Interviewer: The target is a heavy-metal-associated domain-containing protein from Arenibacter.

Target sequence: MWAVAKIQHLKTDADRLKIIRNLNRILDIRVVDVDVLEGKLFFRYKNSFAFEQAKRELYRIGYPMITYTRSGEPNESTDQSYWT

Starting antibody Fv, numbered sequentially along each chain: VH: EVQLQQPGPVLVKPGPSVKISCKASGFPFTYYPIHWVKQSHGKSLEWIGLVYPGSGSTYYNQQFKGKATLTVDTSSSTAYMDLNSLTSEDSAVYYCTRNTVANPDKHVWGTGTTVTVSS VL: QIVLTQSPALMAASPGEKVTITCSVSSSDDLWVIHWYQQKSETSPKPWIYGDDILASGVPVRFSGSGSGTSYSLTISSMEAEDAATYYCQQADIYSQTFGGGTKLEIK

Designer: All structures and effects here come from comparing computed predictions, not from measurements.

Interviewer: The first trial pairs VH Tyr32Ser with VH Thr100Asp. How does it fare against the starting design?

Designer: It is predicted to fare worse, so the start remains the current lead. VH Tyr32 hydrogen-bonds to target Asp35 and lies against Asp35 and Leu37, while VH Thr100 grazes target Asp33. The variant cannot be placed reliably. Possibly serine is too short to replace the ring, or the new aspartate repels Asp33.

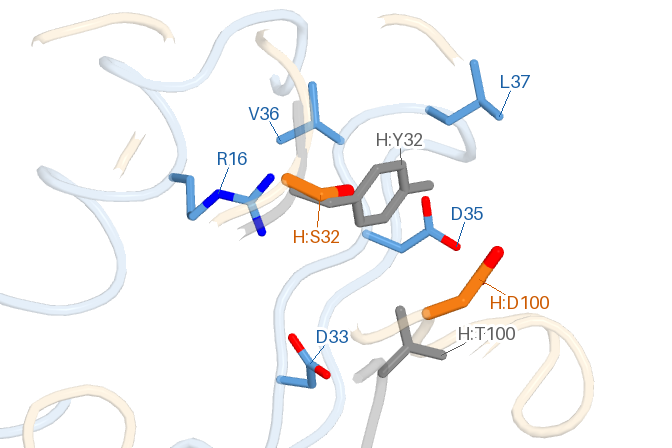
VH Tyr32Ser and Thr100Asp near target Asp33, Asp35 and Leu37, with old side chains gray, new ones orange and target residues blue. These views use one predicted model apiece and draw its polar contacts as dashes; the discussion ignores those that don't recur across predictions.

Interviewer: Are VH Ala102Thr and VH Asn103Met predicted to give weaker binding than the current lead?

Designer: Yes, weaker binding is predicted. In CDR-H3, Ala102 sits lightly against target Asp33 and Phe42, and Asn103 against target Asp35 and Glu38. Larger side chains might crowd the loop, but the variant's placement is too uncertain to tell.

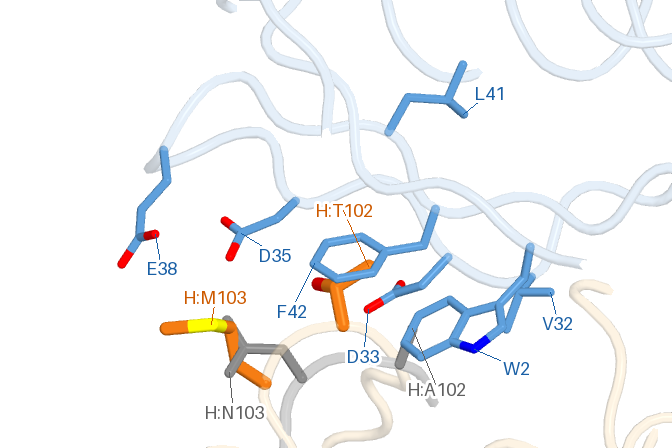
VH Ala102Thr and Asn103Met, laid onto the earlier pose, near target Asp33, Asp35, Glu38 and Phe42.

Interviewer: Is VH Tyr52Glu with VL Tyr95Glu an upgrade?

Designer: No, more of a predicted sidegrade, and the current lead stays. VH Tyr52 rests against target Arg16 and hydrogen-bonds to it. Glutamate makes a salt bridge there instead, but approaches the like-charged target Asp13. VL position 95 loses its hold on target Ile20. The gain and the costs may cancel.

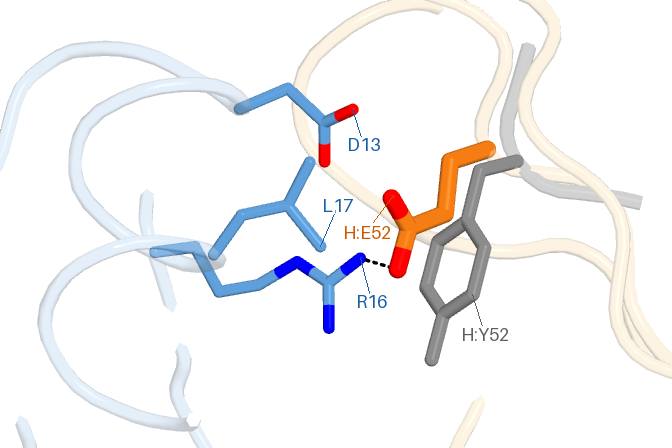
VH Tyr52Glu beside target Asp13, Arg16 and Leu17.

Interviewer: How does VH Tyr31Leu with VH Gly54Val compare?

Designer: It fares about equally in the prediction and is not kept. Leucine covers target Val36 and Leu37 as tyrosine does, suggesting that a nonpolar surface suffices on this loop. VH Gly54 has no stable contact, and valine only brushes target Asp13. Elsewhere, VH Ala102 meets target Lys40 and VL Gly51 makes a backbone hydrogen bond to target Trp2, without evident benefit.

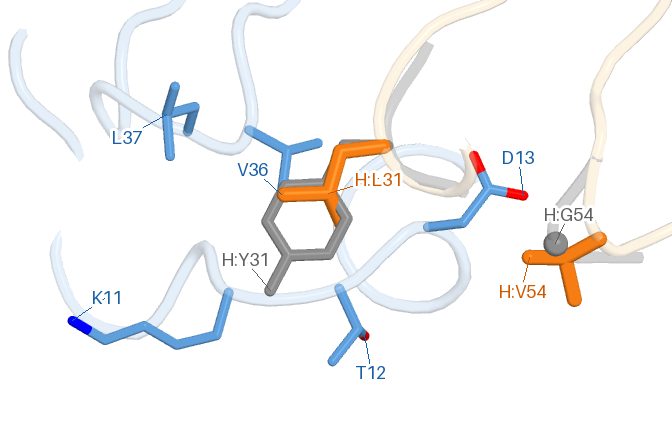
VH Tyr31Leu and Gly54Val near target Asp13, Val36 and Leu37.

Interviewer: Is VH Val101Phe with VL Asp53Ser expected to bind less well?

Designer: No, better binding is expected, and this becomes the current lead. Phenylalanine keeps valine's contacts with target Val32 and Asp33, including the backbone hydrogen bond to Asp33, and extends to target Phe42. VL position 53 has no lasting contact either way, though nearby VL Gly51 gains its bond to target Trp2. Wider hydrophobic coverage may help, but the mutations cannot be credited separately.

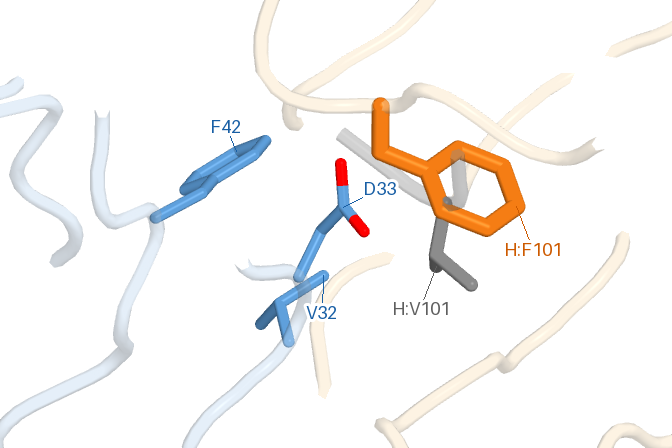
VH Val101Phe with target Val32, Asp33 and Phe42.

Interviewer: Are VL Ala92Gly and VL Ile94Val an upgrade?

Designer: Yes, a predicted upgrade, and both carry forward. In CDR-L3, position 92 just skims target Val32 before and after. Val94, like isoleucine, nestles against target Ile20, Val31 and Asp33 and hydrogen-bonds backbone to backbone with Val31, but that pairing now extends to Val32. Smaller residues may let the loop settle closer to this strand.

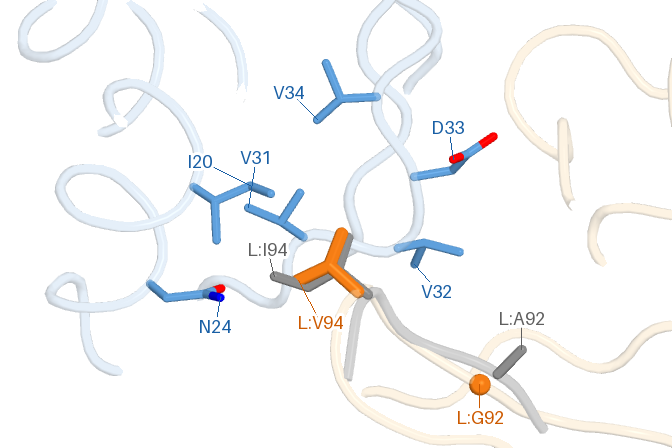
VL Ile94Val and Ala92Gly near target Ile20, Val31, Val32 and Asp33.

Interviewer: How do VL Gly51Asn and VL Val94Leu fare?

Designer: Far worse, by prediction. VL position 51 trades its backbone bond to target Trp2 for glancing contacts with Trp2, Phe42 and Trp83. VL Leu94 retains target Ile20 but loses the strand contacts and backbone pairing. Leucine's shape may fit poorly there, although the asparagine could share the blame.

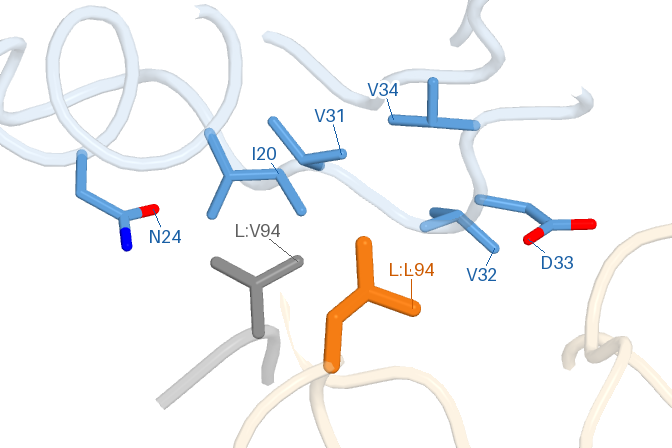
VL Val94Leu with target Ile20 and Val31 through Val34.

Interviewer: Is weaker binding expected from VL Asp93Ile with VL Val94Ile?

Designer: Yes, much weaker binding is expected. VL Asp93 lies against target Arg30. Isoleucine does too, and adds target Val32, but offers the arginine no opposite charge. VL Ile94 keeps only the backbone bond to Val32. Since isoleucine makes fuller contact at 94 in the starting design, the trouble may involve its altered neighbors.

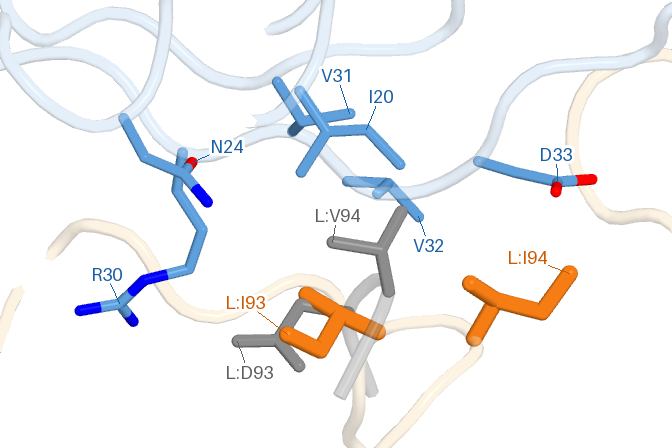
VL Val94Ile and Asp93Ile near target Ile20, Arg30, Val31 and Val32.

Interviewer: Is VH Tyr52Trp with VL Asp52Gly an upgrade?

Designer: No, a predicted downgrade. Tryptophan keeps tyrosine's contact with target Arg16 and reaches Ile20, while VL position 52 loses a faint touch on target Trp2. The salt bridge to target Arg30 passes from VL Asp29 to VL Asp93. These contacts don't readily explain the decline.

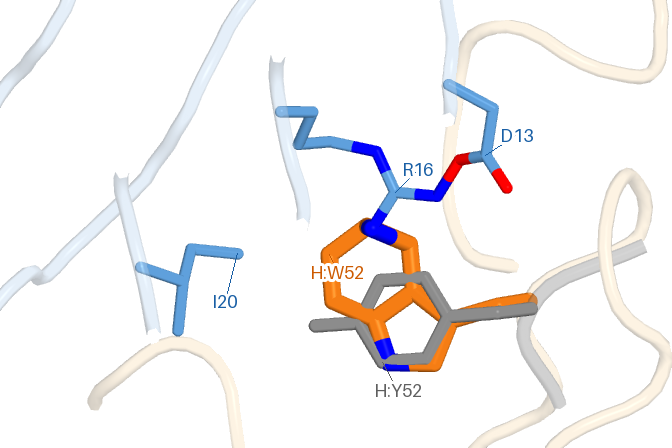
VH Tyr52Trp beside target Asp13, Arg16 and Ile20.

Interviewer: How does the variant with VH Phe101Val and VL Gly92Ala fare?

Designer: It is predicted to fare far worse. Both positions revert to their starting residues, yet touch the same partners as in the current lead: target Val32, Asp33 and Phe42 for VH 101, and Val32 for VL 92. VH Ala102 loses target Lys40, but hydrogen bonds appear to target Asp13 and Arg16. The contacts leave so large a drop unexplained.

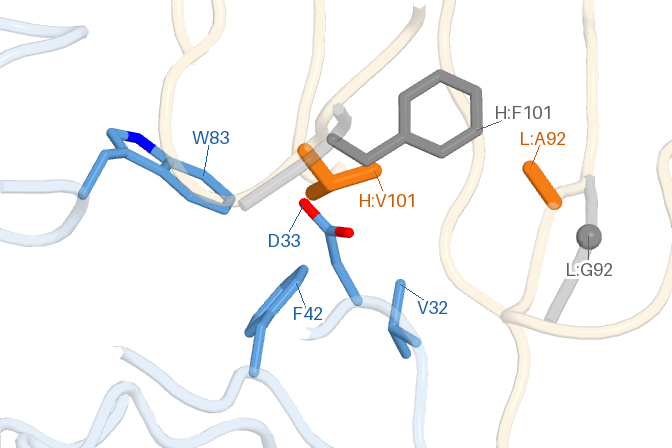
VH Phe101Val and VL Gly92Ala near target Val32, Asp33, Phe42 and Trp83.

Interviewer: Is VH Phe101Ile with VL Tyr95Ile predicted to bind less well?

Designer: No, better binding is predicted, and it becomes the current lead. VH Ile101 keeps target Val32 and the backbone bond to Asp33 but gives up Phe42. VL position 95 goes from resting on target Ile20 to brushing Ile20 and Asn24. The antibody also shifts: VH Pro28 leaves target Leu37 and VH Tyr32 leaves Asp35, while the backbones of VH Thr30 and Tyr31 bond to target Arg16 and VH Tyr52 reaches Leu17. Closer engagement of that helix may outweigh the losses.

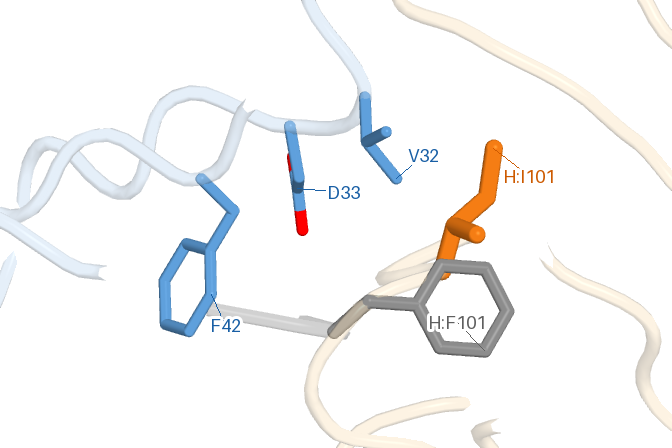
VH Phe101Ile with target Val32, Asp33 and Phe42.

Interviewer: Is VH Pro33Asp with VL Asp93Thr an upgrade?

Designer: No, a large predicted downgrade, with no dependable placement. In the current lead, VH Pro33 grazes target Arg16 and VL Asp93 forms a salt bridge with target Arg30. Threonine cannot supply that charge, a plausible cost, though replacing the rigid proline could matter too.

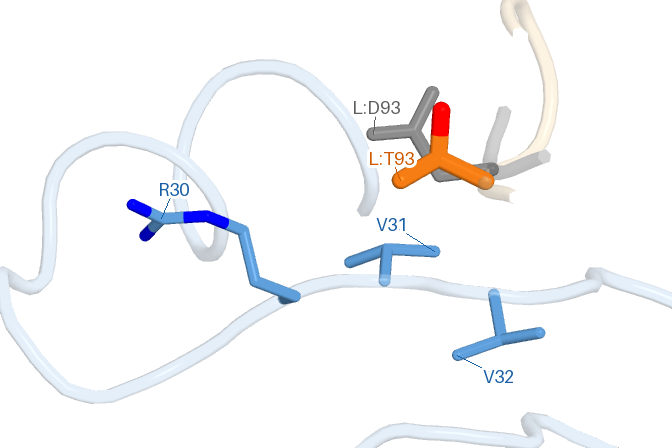
VL Asp93Thr near target Arg30, Val31 and Val32.

Interviewer: How do VH Tyr32Pro and VH Ile101Leu fare?

Designer: Far worse in the prediction. VH position 32 loses light contacts with target Arg16 and Leu37. Leucine keeps the backbone bond to target Asp33 but lies against Asp33 and Phe42 instead of Val32. The antibody shifts, and VH Thr30 loses target Arg16 while VH Tyr52 loses Leu17 and Ile20. Added contacts on target Phe42 and Leu37 apparently don't compensate for the contacts lost on the helix.

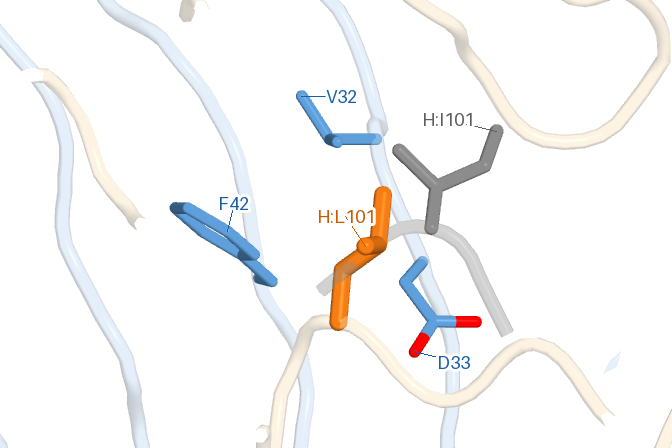
VH Ile101Leu with target Val32, Asp33 and Phe42.

Interviewer: Is weaker binding predicted with VH Pro33Ala and VH Ile101Val?

Designer: No, comparable binding is predicted, so the current lead stands. Alanine drops proline's slight contact with target Arg16. Valine preserves target Val32 and the backbone bond to Asp33, and also leans on Asp33 and Trp83. Valine therefore seems acceptable in this setting, despite its part in an earlier poor pairing.

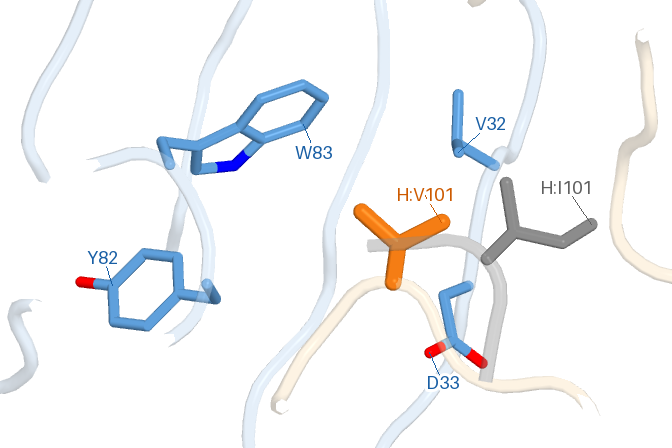
VH Ile101Val, with the old binder laid onto the new pose, near target Val32, Asp33 and Trp83.

Interviewer: Is VH Ser55Leu with VH Thr100Pro an upgrade?

Designer: Yes, a predicted upgrade, and both are kept. In CDR-H2, Leu55 retains serine's backbone bond to target Asp13 and adds nonpolar contact with Ala14 and Leu17 on the helix. VH Pro100 grazes target Asp33 as threonine does. Leucine may bury more hydrophobic surface and proline may stiffen CDR-H3, but their contributions aren't separated.

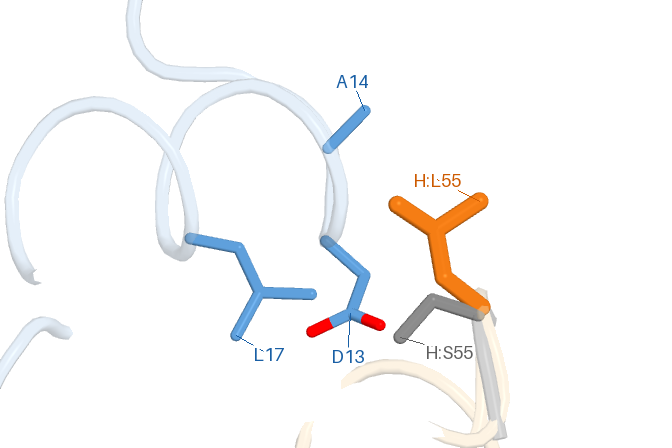
VH Ser55Leu with target Asp13, Ala14 and Leu17.

Interviewer: Which design is best overall?

Designer: That one, with a confidently modelled interface and far better predicted binding than the start. It carries VH Ser55Leu, Thr100Pro and Val101Ile, plus VL Asp53Ser, Ala92Gly, Ile94Val and Tyr95Ile.

Its sequence: VH: EVQLQQPGPVLVKPGPSVKISCKASGFPFTYYPIHWVKQSHGKSLEWIGLVYPGLGSTYYNQQFKGKATLTVDTSSSTAYMDLNSLTSEDSAVYYCTRNPIANPDKHVWGTGTTVTVSS VL: QIVLTQSPALMAASPGEKVTITCSVSSSDDLWVIHWYQQKSETSPKPWIYGDSILASGVPVRFSGSGSGTSYSLTISSMEAEDAATYYCQQGDVISQTFGGGTKLEIK

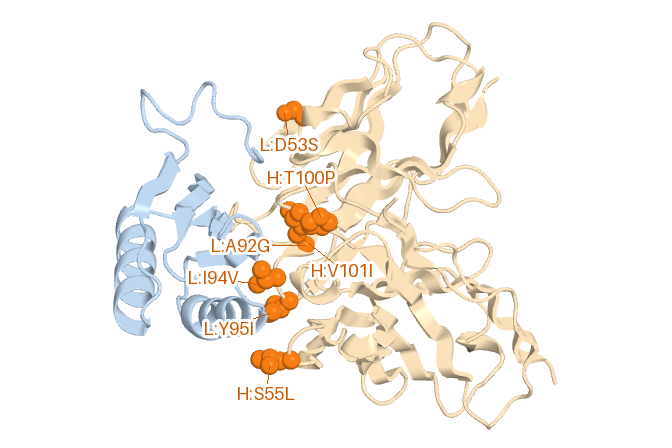
The whole final complex, with the target pale blue, the binder pale orange and side chains that differ from the start as orange spheres.

Interviewer: What does this target want from a binder?

Designer: The predictions favor gripping both the strand around target Val32 and the helix around Arg16. On the strand, they favor compact VL Val94 with Gly92 nearby, and a hydrophobic residue such as isoleucine at VH 101, whose backbone bonds to target Asp33. VL Leu31 spreads across target residues 28 to 30 and 44 to 46, while acidic VL Asp93 and Asp29 pair with target Arg30 and Lys46.

On the helix, they favor VH Tyr52 and Leu55 covering target Leu17, with backbone hydrogen bonds from CDR-H1 to Arg16 and from CDR-H2 to Asp13.

They argue against removing the charge at VL 93, enlarging VL 94 or VH 102 and 103, and putting serine or proline at VH 32. Each warning rests on paired mutations, so none is pinned to a single residue.